Scientist: An isoleucine on one of the target's strands lies against side chains from two loops of the starting nanobody. The target is a regulatory protein from Carbonactinospora thermoautotrophica.

Its sequence is: MRYIPVDTSAMTFVAMGGAKPKIKDPKTGEVRVTEDGRTLYTVVLMAIRDDEGEQVKVTVAASEPPVFRAGMPVRVEGLEAFGWETKDPRTGELRHGIAFRAASITPLAAAVKGAA

The nanobody starts as: QVQLVESGGGLVQAGGSLRLSCAVSGRTISFLAFGWFRQAPGKEREFVAGINWSSGTTYVADSAKGRFTISRDNAKNSVYLQMDSLKPEDTALYYCAAGFVFDDGVLTGLEEYAYWGQGTQVTVSS

Modelled complex:
């Protein structure tokens, strides 16, 4: 599997809701954790470029749950894409898509101008 | 990202008119809703009027309904608040604000706005 860097320099990212922990075992609620102990989260973002927007789901590892709300602008660093493909071992049917991960997703500072 | 600069405030006698302007710079304006808020000394900041940039949908708070009109100018990337029949209780610092919206509605809550101007003072004398 190979991750491809995404050029985000012309993009604005807006959270569409809160971060959700990525579930490893739905029976127990166990979450996916990296080897260094960080929890994996998924965040739905609106990616805006040239007055066009597309929702993208991005995976990010964090030590504490990120606090996002709908409409919150965010900084995305280290955005990467990878192609995935699965094959039904019984029928041979191929399914594929593109997944995204980021090194970090952080709120942009929401300062009231003249008040800070 | 997005910057907002208000202008047009000043001193006016009751019954008079002012037009506030909000110059918008930055990207993504077509995904923004804009609002005018005001804050009198010792009071909470309150919504006055809002507009969705793309849809043109507007909403004016009950306290200003029939007296204030919000509008936009696409060519100048500007939002306006026309204030007519001004009263002393309209005296306040007026703020332009912007927040992301992905439907045709307006935003009325303070926490829905990510970007704020510095404010312009409106003073209405009796």

Colleague: Every structure and outcome here comes from computation, with nothing measured at the bench. Numbering runs sequentially along each chain, without an antibody scheme. Mutations are always in the binder, and each design is built from and compared with the best so far, the incumbent.

Scientist: The first design combines p.Phe31Tyr in CDR1 with p.Phe100Ser, p.Phe102Leu and p.Glu111Ala in CDR3. The phenylalanines all touch that isoleucine, target Ile48, while Glu111 has a backbone hydrogen bond to target Arg69. Does this improve binding?

Colleague: No, a large regression is predicted, with no reliable pose. Losing aromatic packing may be responsible, but the mutations cannot be judged separately.

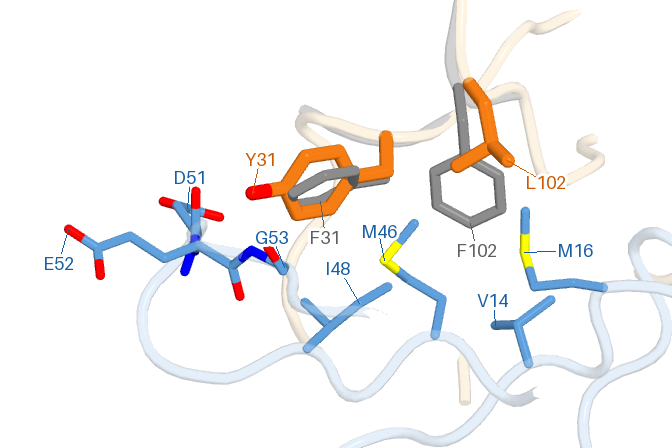
Binder p.Phe102Leu and p.Phe31Tyr overlaid on the incumbent's pose, with old side chains gray, new ones orange and target residues, including Met46 and Ile48, blue. These views use one predicted model apiece and draw its polar contacts as dashes; the text follows the consensus of the predictions, so the two can differ.

Scientist: Binder Phe31 rests against target Ile48, Asp51 and Glu52. Does p.Phe31Tyr alone improve recognition?

Colleague: No, predicted recognition worsens, and the binder's placement is uncertain. Tyrosine adds only a hydroxyl, which may be hard to accommodate against this patch.

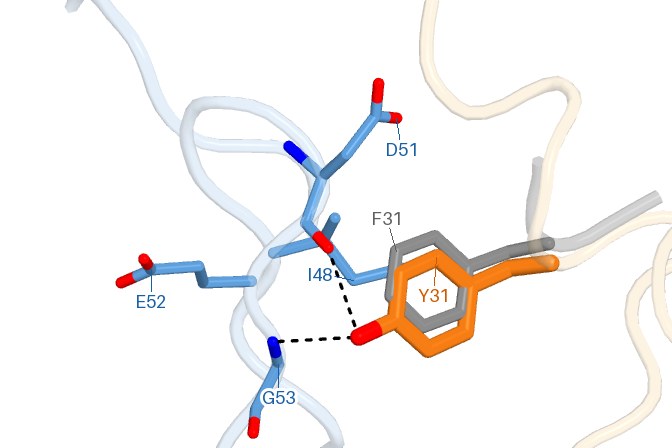
Binder p.Phe31Tyr beside target Ile48, Asp51, Glu52 and Gly53.

Scientist: Take p.Ser30Ala, p.Phe31Leu, p.Phe102Glu and p.Glu111Asp. Ser30 hydrogen-bonds to target Asp51, both rings meet target Ile48, and Glu111 reaches target Arg69. Harmful or helpful?

Colleague: Very harmful, by prediction, and no dependable pose emerges. Plausible costs include losing the serine hydroxyl and putting a charge against hydrophobic side chains.

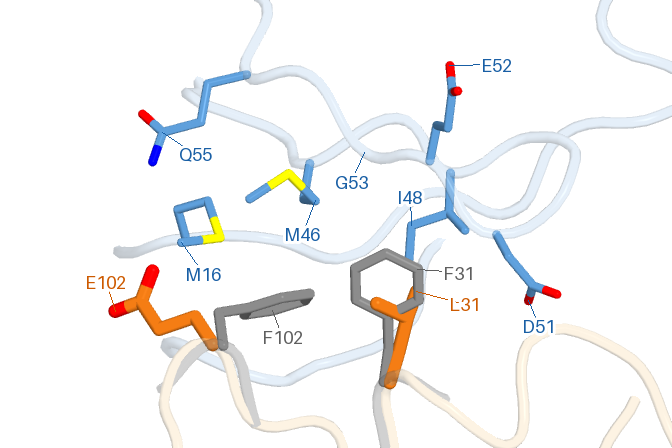
Binder p.Phe102Glu and p.Phe31Leu overlaid on the incumbent's pose, near target Met16, Met46, Ile48 and Asp51.

Scientist: In CDR1, Thr28 sits against target Thr12 and Ile48. Could p.Thr28Trp, with p.Glu111Asp at the contact with target Arg69, cost some grip?

Colleague: Yes, the modelled grip loosens greatly, leaving no trustworthy contacts. Tryptophan may be too bulky here, though the aspartate could contribute.

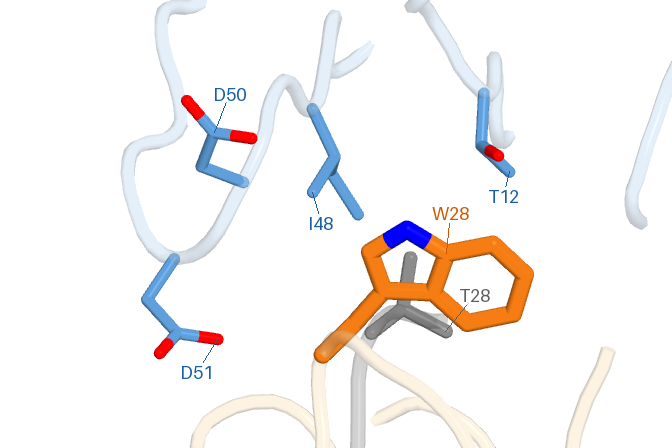
Binder p.Thr28Trp beside target Thr12, Ile48, Asp50 and Asp51.

Scientist: Binder Phe100 covers target Val14, Ile48 and Pro73, while Phe102 covers target Val14, Met16, Met46 and Ile48. Is p.Phe100Met with p.Phe102Tyr an improvement?

Colleague: No, computed binding falls sharply, without a convincing pose. A flexible chain and a more polar ring may suit this hydrophobic surface less well.

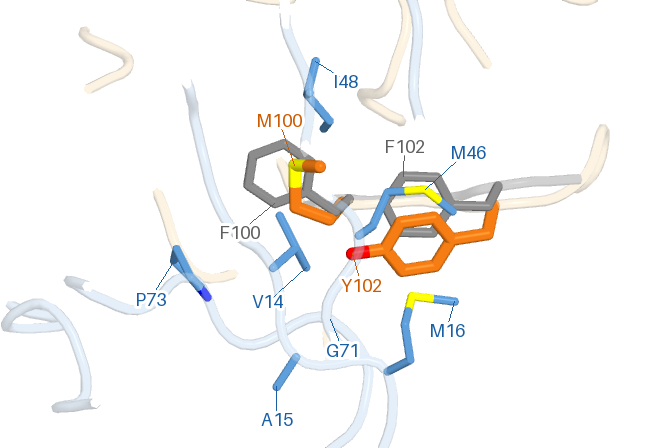
Binder p.Phe102Tyr and p.Phe100Met overlaid on the incumbent's pose, near target Val14, Met16, Met46 and Pro73.

Scientist: Ala114 in CDR3 touches target Pro73. Does p.Ala114Val give better recognition?

Colleague: Yes, predicted recognition improves, and this becomes the incumbent. Valine keeps the proline contact, and its extra methyl groups probably fit more snugly against that nonpolar ring. Elsewhere, binder Phe31 gains contact with target Gly53.

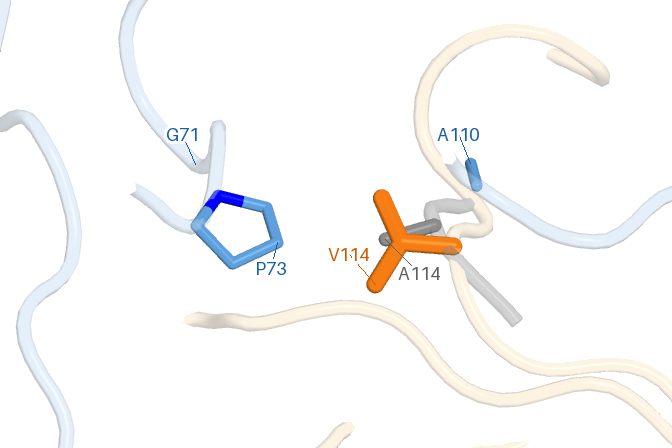
Binder p.Ala114Val beside target Gly71 and Pro73.

Scientist: Now p.Thr28Val joins p.Gly105Ser, p.Leu110Ala and p.Glu111Thr in CDR3. Thr28 meets target Thr12 and Ile48, Gly105 and Leu110 lack steady contacts, and Glu111 now only grazes target Arg69. Do they hurt or help?

Colleague: They help, the predictions suggest, and all four carry forward. Val28 keeps the same partners, Thr111 still grazes the arginine, and Ser105 and Ala110 make no lasting contact. Replacing a hydroxyl with a methyl beside target Ile48 could help, but the unchanged contacts do not explain the gain.

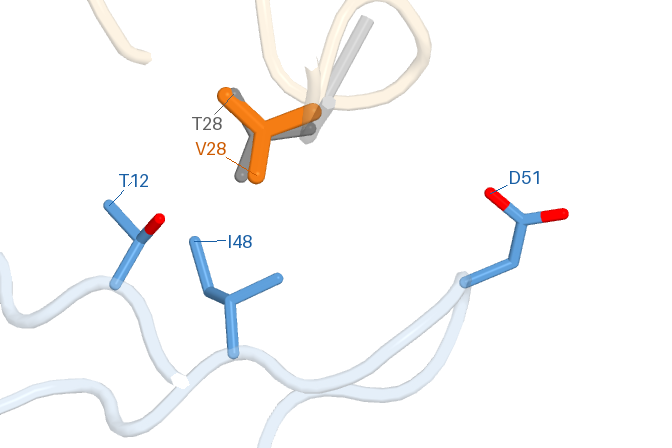
Binder p.Thr28Val beside target Thr12, Ile48 and Asp51.

Scientist: Consider p.Phe31Ile, p.Ala110Pro, p.Thr111Glu and p.Val114Phe. Phe31 lies on target Ile48, Asp51 and Glu52, and Val114 on target Pro73; the others touch little or nothing. Could the grip suffer?

Colleague: Yes, it is expected to loosen severely, and the pose is unresolved. Losing one ring, crowding in another or stiffening CDR3 with proline could each matter.

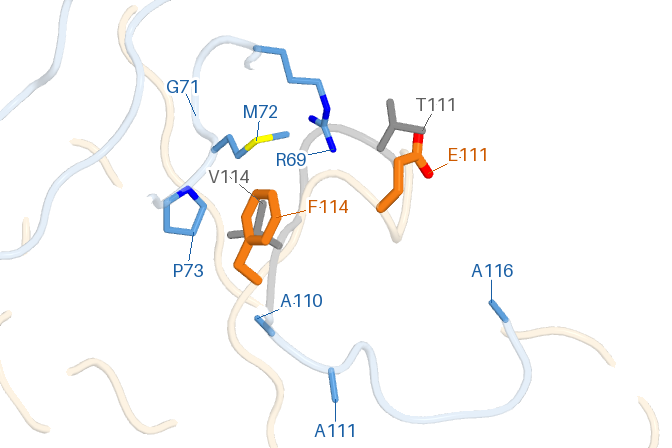
Binder p.Val114Phe and p.Thr111Glu near target Arg69, Gly71, Met72 and Pro73.

Scientist: What about p.Arg27Tyr, p.Val28Ile, p.Phe31Val and p.Thr111Ile? Arg27 in CDR1 skims target Ser9 through Thr12, Val28 and Phe31 share target Ile48, and Thr111 brushes target Arg69. Is binding improved?

Colleague: No, the prediction is a major regression with no credible placement. Reshaping both CDR1 contacts with target Ile48 may spoil their fit.

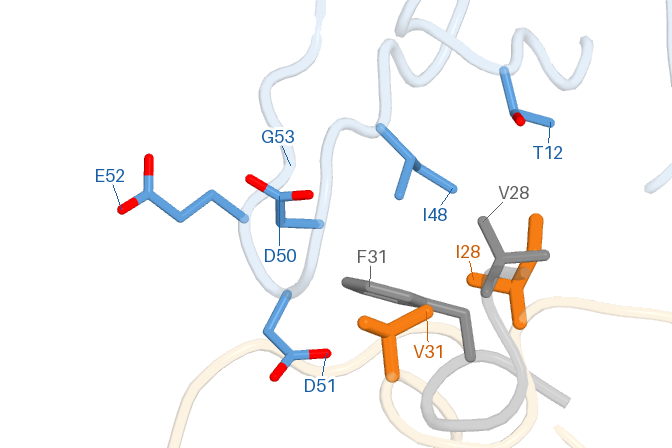
Binder p.Phe31Val and p.Val28Ile near target Thr12, Ile48, Asp51 and Glu52.

Scientist: Binder Val114 leans on target Pro73. Does p.Val114Ile confer improved recognition?

Colleague: No, computed recognition worsens. Isoleucine still touches the proline, so the contacts offer no explanation. Since valine also beats alanine, I infer a preference for intermediate size.

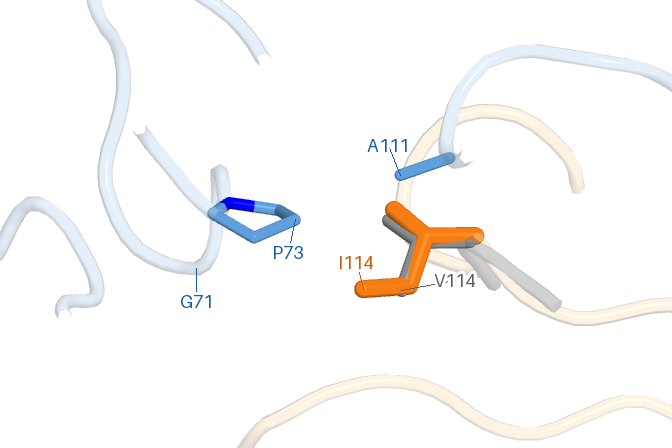
Binder p.Val114Ile beside target Gly71 and Pro73.

Scientist: Is p.Phe102Tyr alone harmful or helpful? The original ring lies across target Val14, Met16, Met46 and Ile48.

Colleague: Strongly harmful, apparently, with no reliable pose predicted. This isolates the added hydroxyl. Among those hydrophobic side chains, it would probably give up water without gaining a good hydrogen-bond partner.

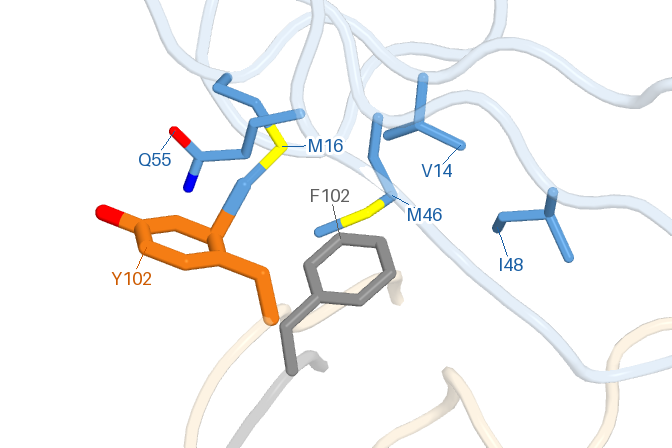
Binder p.Phe102Tyr beside target Val14, Met16, Met46 and Ile48.

Scientist: Suppose p.Phe102Tyr on that patch comes with p.Ser30Pro, p.Thr111Ile and p.Val114Ala. Ser30 and Thr111 lightly touch target Asp51 and Arg69 respectively, and Val114 meets target Pro73. Could that cost grip?

Colleague: Yes, the predicted grip is much looser, and the arrangement is uncertain. Tyr102 and Ala114 each fare worse in single comparisons, so both are plausible causes.

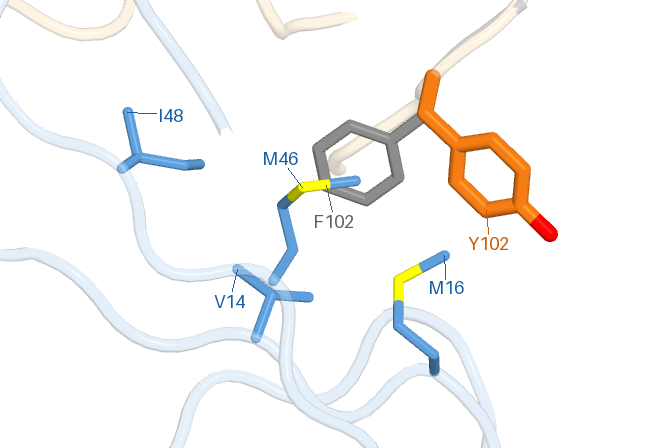
Binder p.Phe102Tyr overlaid on the incumbent's pose, near target Val14, Met16, Met46 and Ile48.

Scientist: Tyr115 in CDR3 makes only glancing contact with target Pro73. Does p.Tyr115Leu represent an improvement?

Colleague: No, modelled binding drops steeply, with no settled pose. So faint a contact hardly explains that; perhaps the tyrosine supports the shape of CDR3.

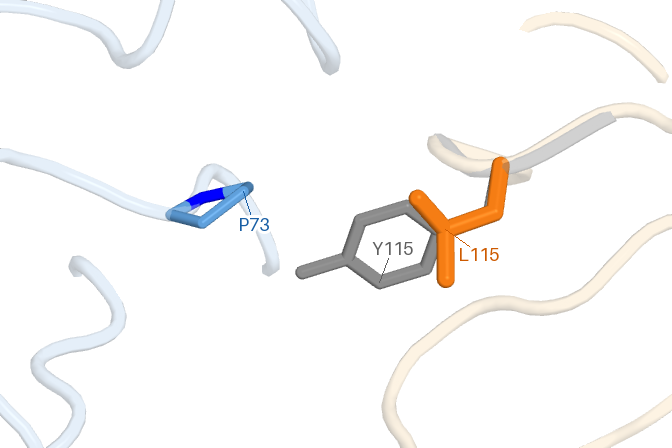
Binder p.Tyr115Leu overlaid on the incumbent's pose, near target Pro73.

Scientist: In CDR1, Arg27 skims target Ser9 through Thr12, and Ile29 has no steady target partner. Do p.Arg27Lys and p.Ile29Leu improve recognition?

Colleague: Yes, recognition is predicted to improve, and both enter the incumbent. Lys27 lies against target Asp50, forms a salt bridge with it, and makes a backbone-to-backbone hydrogen bond with target Asp51. Leu29 adds a backbone hydrogen bond to that same Asp51. The pair may settle CDR1 against this acidic loop, though neither mutation earns the credit alone.

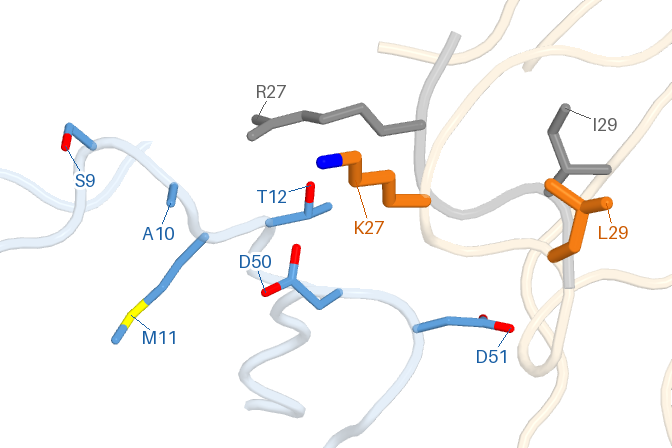
Binder p.Arg27Lys and p.Ile29Leu near target Ser9 through Thr12, Asp50 and Asp51.

Scientist: Take p.Leu29Val, p.Phe100Tyr, p.Phe102Tyr and p.Val114Asp. Leu29 bonds to target Asp51, the rings share target Val14, and Phe100 and Val114 both meet target Pro73. Harmful or helpful?

Colleague: Very harmful in the predictions, and the binder cannot be placed with confidence. Two hydroxyls and a carboxylate probably suit this largely nonpolar surface poorly.

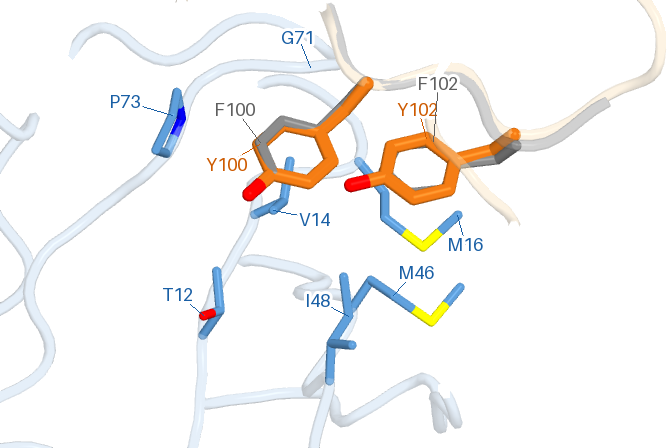
Binder p.Phe102Tyr and p.Phe100Tyr overlaid on the incumbent's pose, near target Val14, Met46, Ile48 and Pro73.

Scientist: Which design comes out best overall?

Colleague: The one carrying p.Arg27Lys, p.Thr28Val, p.Ile29Leu, p.Gly105Ser, p.Leu110Ala, p.Glu111Thr and p.Ala114Val. It is predicted to bind far better than the start, with moderate confidence in its interface.

Its sequence is: QVQLVESGGGLVQAGGSLRLSCAVSGKVLSFLAFGWFRQAPGKEREFVAGINWSSGTTYVADSAKGRFTISRDNAKNSVYLQMDSLKPEDTALYYCAAGFVFDDSVLTGATEYVYWGQGTQVTVSS

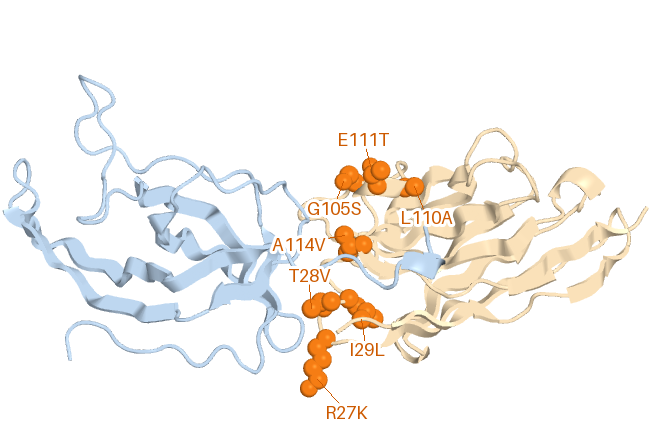
The whole final complex, with the target pale blue, the binder pale orange and side chains that differ from the start as orange spheres.

Scientist: So what does this target want from a binder?

Colleague: The predictions favor a hydrophobic core with a polar edge. Binder Phe31, Phe100 and Phe102 cover the strand surface formed by target Val14, Met16, Met46 and Ile48. Single mutations support phenylalanine over tyrosine at 31 and especially 102, while the evidence at 100 comes only from combinations. Compact nonpolar side chains flank the rings, with Val28 against target Thr12 and Ile48, and Val114 against target Pro73.

At the edge, the favored design pairs Lys27 with target Asp50 and hydrogen-bonds to target Asp51 through Lys27, Leu29 and Ser30. The predictions also favor keeping binder Tyr115, despite its slight contact. They argue against adding polar groups to the core rings, exceeding valine's size at binder position 114 and, less certainly, putting a bulky residue at 28.